Biochemist: The target is a bacterial polymerase beta nucleotidyltransferase domain-containing protein: MTGKENLIEVLKSKPFVTFAYLFGSRIKGYSNERSDWDIAIYFSKPPQKIKGWPLFEIEAELSRAIGSTVQVIDLNSPVSPLLGFEILKEGEILVDRDEGIRIDIVNRILRQYYDWQYFLKRHMDDYVSAKVDKTLI

The starting nanobody is: EVQLVESGGGLVKPGGSLRLSCAASGFSISINTMFWFRQAPGKEREFVSAIEPDGDTYYADSVKGRFTISRDNAKNSLYLQMNSLRAEDTAVYYCVTKINTLYSQDRYWGQGTLVTVSS

Structural biologist: All the structures and binding outcomes we discuss are computed, not measured.

Biochemist: Numbering each chain sequentially, what does L to K at binder position 102, in CDR3, do?

Structural biologist: The leucine's backbone hydrogen-bonds to target S80. Lysine is predicted to impair binding, so the start remains our reference. This variant cannot be placed reliably on the target, which leaves the cause unclear.

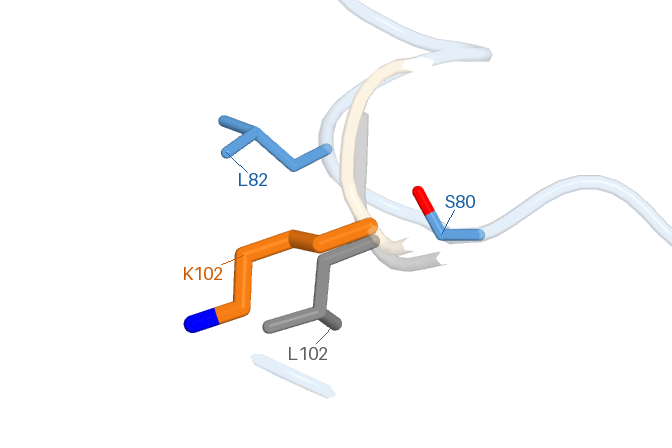
L to K at position 102 is shown with target S80 and L82, the old side chain gray, the new one orange and target residues blue. These views use one predicted model apiece and draw its polar contacts as dashes; the discussion ignores those that don't recur across predictions.

Biochemist: And R to W at position 107, also in CDR3?

Structural biologist: The arginine lies against target L55 and F56, forms a salt bridge with E59 and hydrogen-bonds to the V72 backbone. Tryptophan ranks lower. Its placement is uncertain, but a neutral ring cannot supply that salt bridge, which may matter.

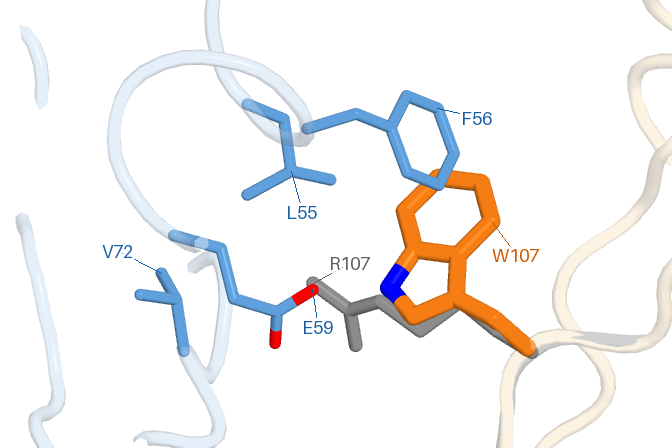
R to W at position 107 is overlaid on the reference pose, with target L55, F56, E59 and V72.

Biochemist: What about R to K at position 107, replacing that same arginine?

Structural biologist: This variant is predicted to bind far better and becomes the reference. Lysine keeps all of arginine's contacts and also packs against target E59. Its slimmer charged end may fit more comfortably, though the contacts change little for so large a gain.

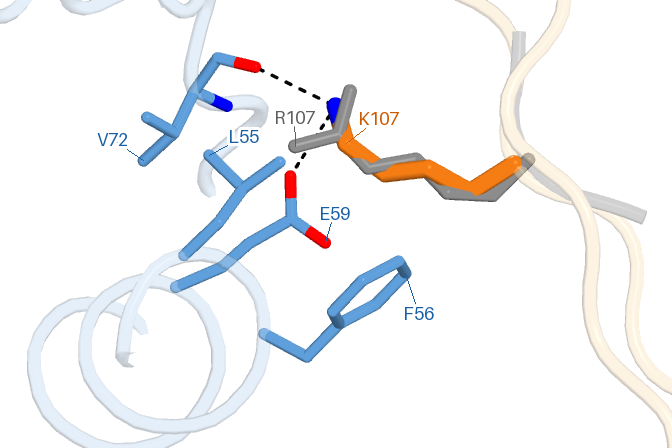
R to K at position 107 appears with target L55, F56, E59 and V72.

Biochemist: Suppose we pair K to R at position 98 with L to F at position 102.

Structural biologist: In the reference CDR3, K98 touches target L55, pairs with D74 and hydrogen-bonds to S77, while L102 has its backbone bond to target S80 and rests on L82. The combination is predicted to be deleterious and is dropped. Arginine retains lysine's contacts, and phenylalanine retains leucine's while adding packing against target S80, P81 and W116. The contacts do not explain the decline.

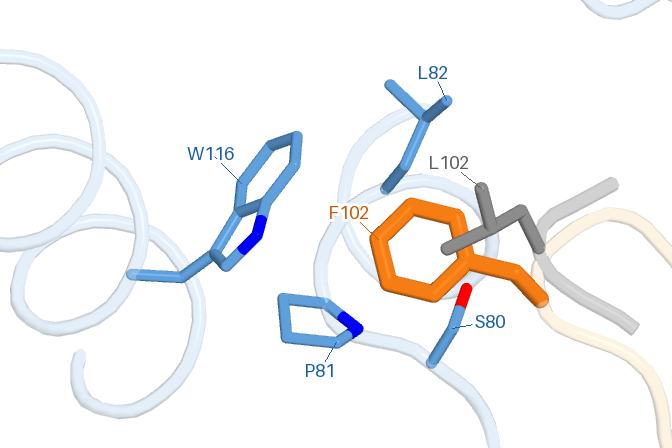
L to F at position 102 is drawn with target S80, P81, L82 and W116.

Biochemist: How does L to H at position 102 fare alone?

Structural biologist: Again the leucine meets target S80 and L82. Histidine is predicted to bind worse. The backbone bond survives but the L82 contact disappears, suggesting that a more polar ring suits this hydrophobic neighbor less well.

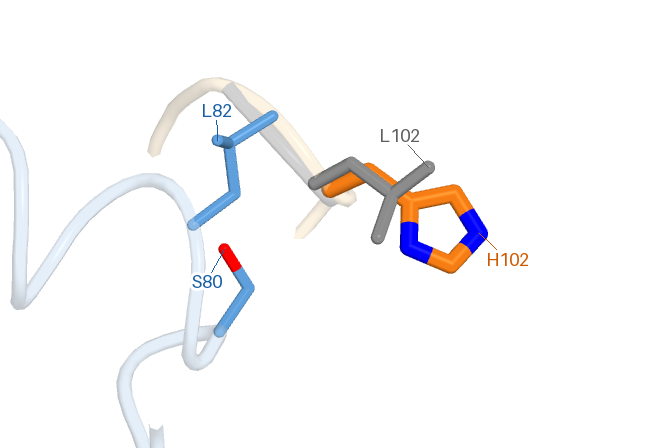
L to H at position 102 is shown beside target S80 and L82.

Biochemist: What of S to Y at position 104 with K to Y at position 107?

Structural biologist: Binder S104, in CDR3, only grazes target I73 and L83, whereas K107 engages target L55, F56, E59 and V72. This variant ranks far lower. No dependable bound arrangement emerges; losing the charge or accommodating two bulky rings could be responsible.

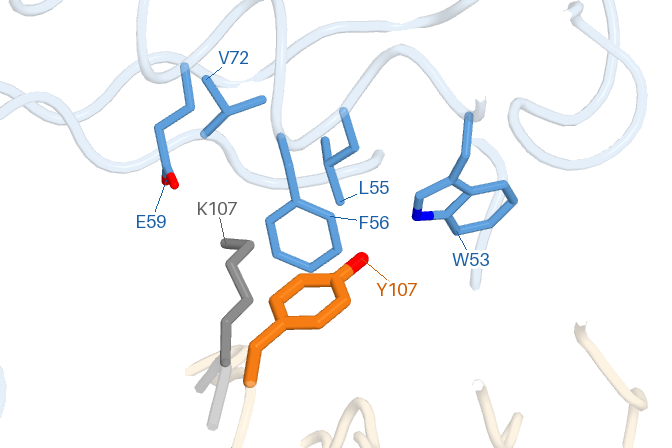
K to Y at position 107 appears with target W53, L55, F56, E59 and V72.

Biochemist: And D to S at position 56, together with K to R at position 107?

Structural biologist: Binder D56, in CDR2, has no persistent target contact, and the lysine sits as just described. The pair is predicted to impair binding greatly. Serine finds no steady partner either. Arginine keeps the salt bridge and backbone bond, but packs against target F56 and V72 instead of L55, F56 and E59. The earlier single replacement makes arginine the likelier cause.

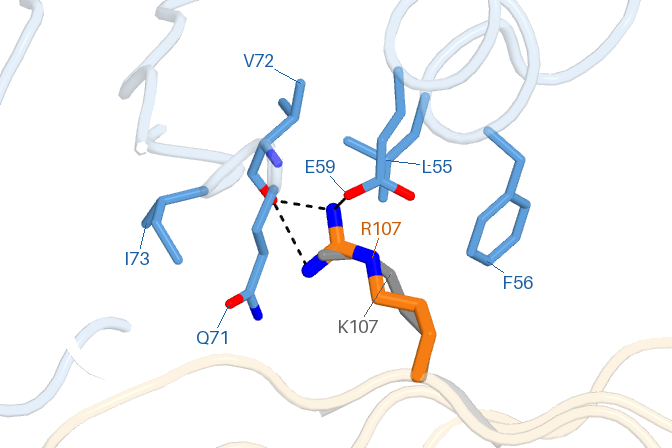
K to R at position 107 is drawn with target L55, F56, E59, Q71, V72 and I73.

Biochemist: What happens with E to R at position 52 and K to V at position 107?

Structural biologist: Binder E52, in CDR2, hydrogen-bonds to target Q48 and leans on W53; K107 holds target E59 and the V72 backbone. The variant ranks lower. Arginine merely brushes Q48 and W53, and valine touches only target F56. Binder K98 also trades its bonds to target D74 and S77 for one to the V72 backbone. Lost polar contacts plausibly contribute, but the replacements cannot be judged separately.

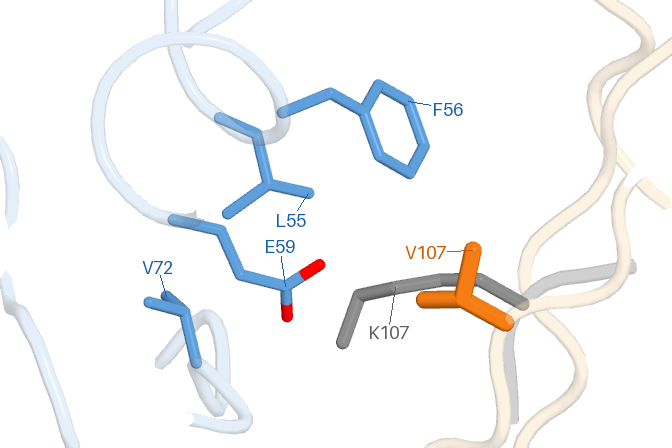
K to V at position 107 is shown with target L55, F56, E59 and V72.

Biochemist: How about Y to L at position 58, in CDR2?

Structural biologist: The tyrosine rests against target Q48 and W53. Leucine is predicted to be strongly deleterious. It reaches both residues too, so the partners alone do not account for this. Perhaps a broad aromatic face fits beside the tryptophan better than a branched chain does.

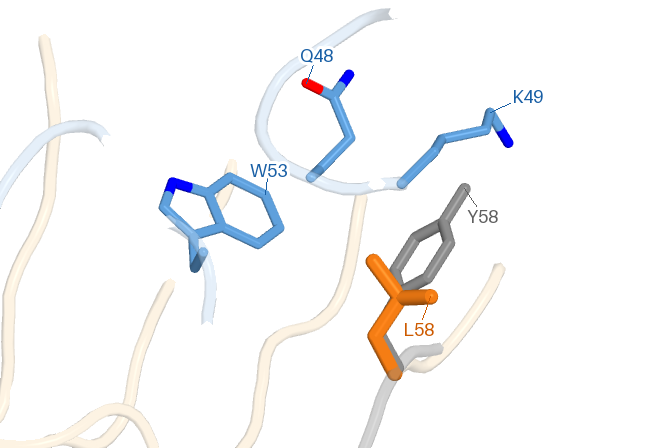
Y to L at position 58 appears with target Q48, K49 and W53.

Biochemist: And T to V at position 33, plus Y to E at position 58?

Structural biologist: Binder T33, in CDR1, touches target W53, as does the tyrosine, which also meets Q48. This variant is predicted to bind worse. Valine keeps the W53 contact, while glutamate exchanges the tyrosine's packing for a salt bridge with target K49. That charge pair may not repay the loss of the ring, although valine could contribute too.

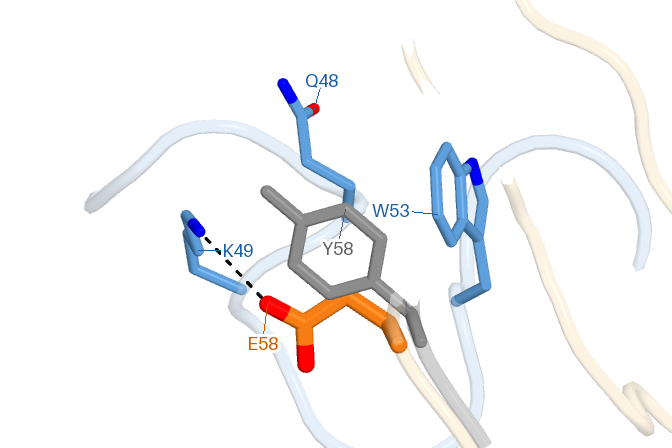
Y to E at position 58 is drawn with target Q48, K49 and W53.

Biochemist: What does T to H at position 101 do?

Structural biologist: This CDR3 threonine makes only glancing contact with target S80. Histidine ranks lower, so threonine stays. The new side chain is just as marginal to the interface, and the contacts offer no explanation.

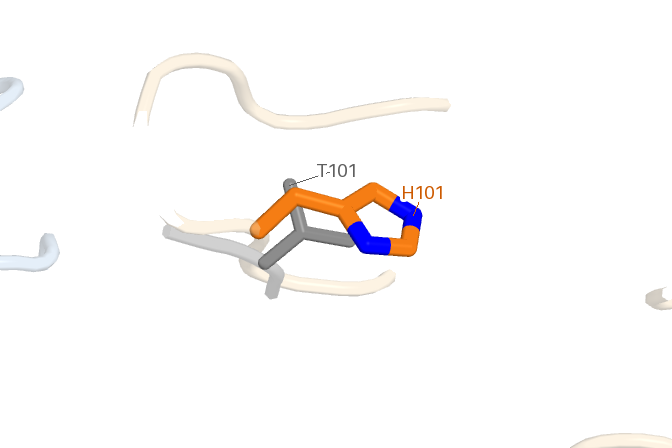
T to H at position 101 is shown with no target residue near enough to draw.

Biochemist: Consider Y to R at position 103 with K to P at position 107.

Structural biologist: In the reference, Y103 of CDR3 skims target S80 and L83, and K107 has its usual partners around target E59. Predicted binding is much worse, and the variant has no trustworthy docked position. Proline lacks lysine's charge and reach and may distort the loop, but the arginine's share is unknown.

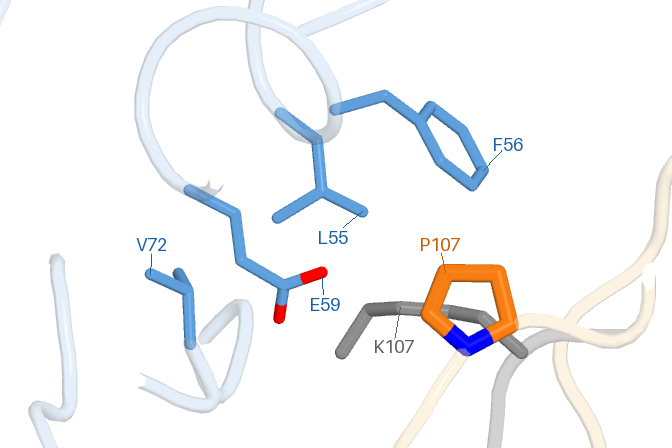
K to P at position 107 is overlaid on the reference pose, with target L55, F56, E59 and V72.

Biochemist: What if L to F at position 102 accompanies K to R at position 107?

Structural biologist: The leucine contacts target S80 and L82, and the lysine L55, F56, E59 and V72. The variant ranks far lower. The polar bonds persist, but phenylalanine packs against target S80 and W116 instead of L82, and arginine loses L55. This fits the apparent preference for lysine at 107, without isolating phenylalanine's effect.

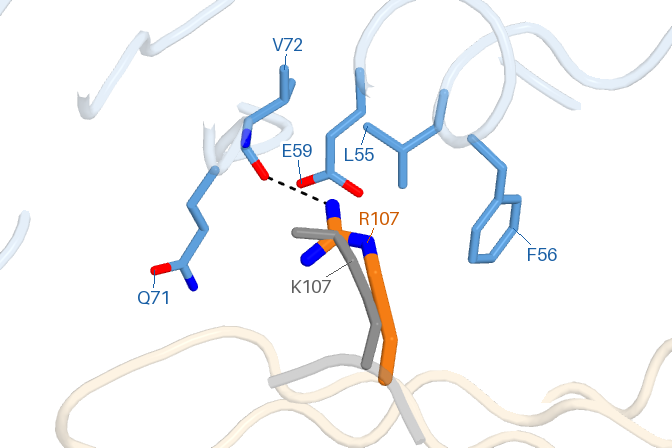
K to R at position 107 appears with target L55, F56, E59, Q71 and V72.

Biochemist: And I to T at position 31 with K to I at position 98?

Structural biologist: Binder I31, in CDR1, has no lasting target contact; K98 touches target L55 and bonds with D74 and S77. The pair is predicted to improve binding, and this variant becomes the reference. Threonine also lacks a steady partner, while isoleucine gives up lysine's contacts to lie against target F56. Hydrophobic packing may be worth more here than a charge that must shed water to pair, but neither replacement is assessed alone.

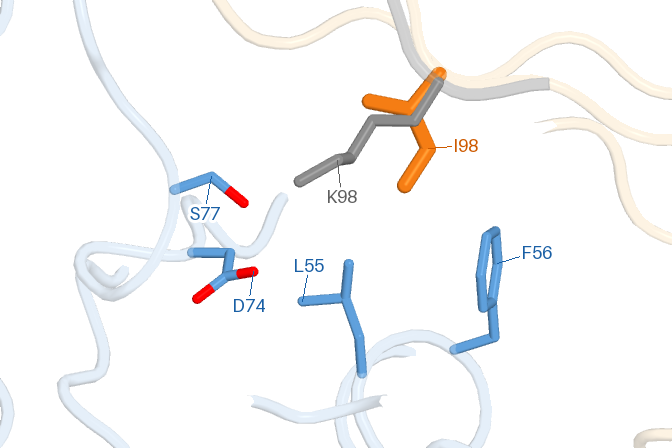
K to I at position 98 is drawn with target L55, F56, D74 and S77.

Biochemist: From there, what about I to L at position 98 and N to T at position 100?

Structural biologist: The isoleucine sits against target F56, and N100, also in CDR3, just grazes target P78. The result is predicted to bind far worse. Leucine reaches target L55 as well as F56, and threonine still only grazes P78, so no lost contact explains it. Altered side-chain branching at either position might change the loop's preferred shape.

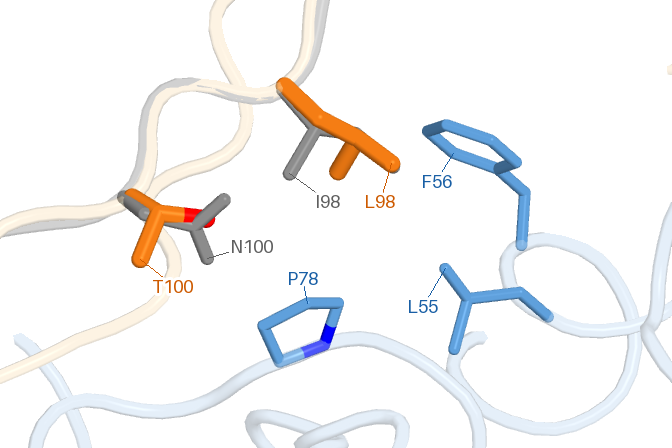
I to L at position 98 and N to T at position 100 are shown with target L55, F56 and P78.

Biochemist: Which variant ranks highest overall?

Structural biologist: The one carrying I to T at position 31, K to I at position 98 and R to K at position 107. It ranks far above the start, and its interface is predicted with confidence. Its sequence is: EVQLVESGGGLVKPGGSLRLSCAASGFSISTNTMFWFRQAPGKEREFVSAIEPDGDTYYADSVKGRFTISRDNAKNSLYLQMNSLRAEDTAVYYCVTIINTLYSQDKYWGQGTLVTVSS

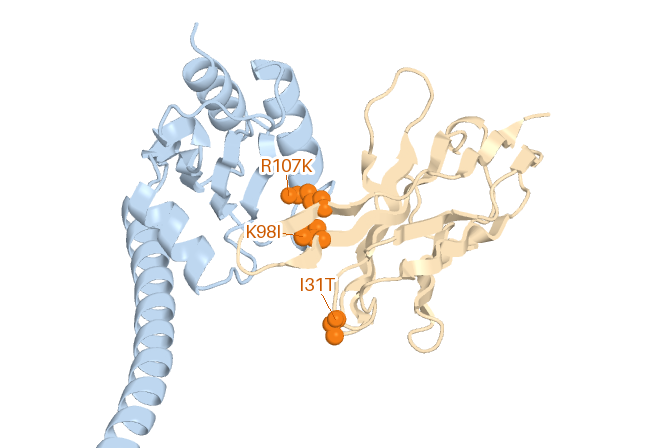
The whole final complex has the target in pale blue and the binder in pale orange, with side chains that differ from the start as orange spheres.

Biochemist: So what does this target want from a binder?

Structural biologist: The predictions favor a largely hydrophobic surface around target W53 and F56. Binder T33, F35, F47, A50 and Y58 surround W53, with tyrosine much preferred to leucine at 58. Binder F35, F37, V96, I98 and W109 cover F56, though the support for isoleucine at 98 comes only alongside T31.

The clearest preference is lysine at 107, whose chain lies along target L55 and F56 while its charged end reaches E59 and the V72 backbone. Leucine is favored at 102, meeting target L82 and bonding through its backbone to S80. The modelled interface also links binder E44 to target R64, binder E52 to target Q48 and binder Q105 to the target D74 backbone, although no variant isolates these.

The predictions argue against arginine or tryptophan at 107, lysine or histidine at 102, and histidine at 101. They also caution against assuming that a similar side chain is interchangeable, or that touching more of the target means a better fit.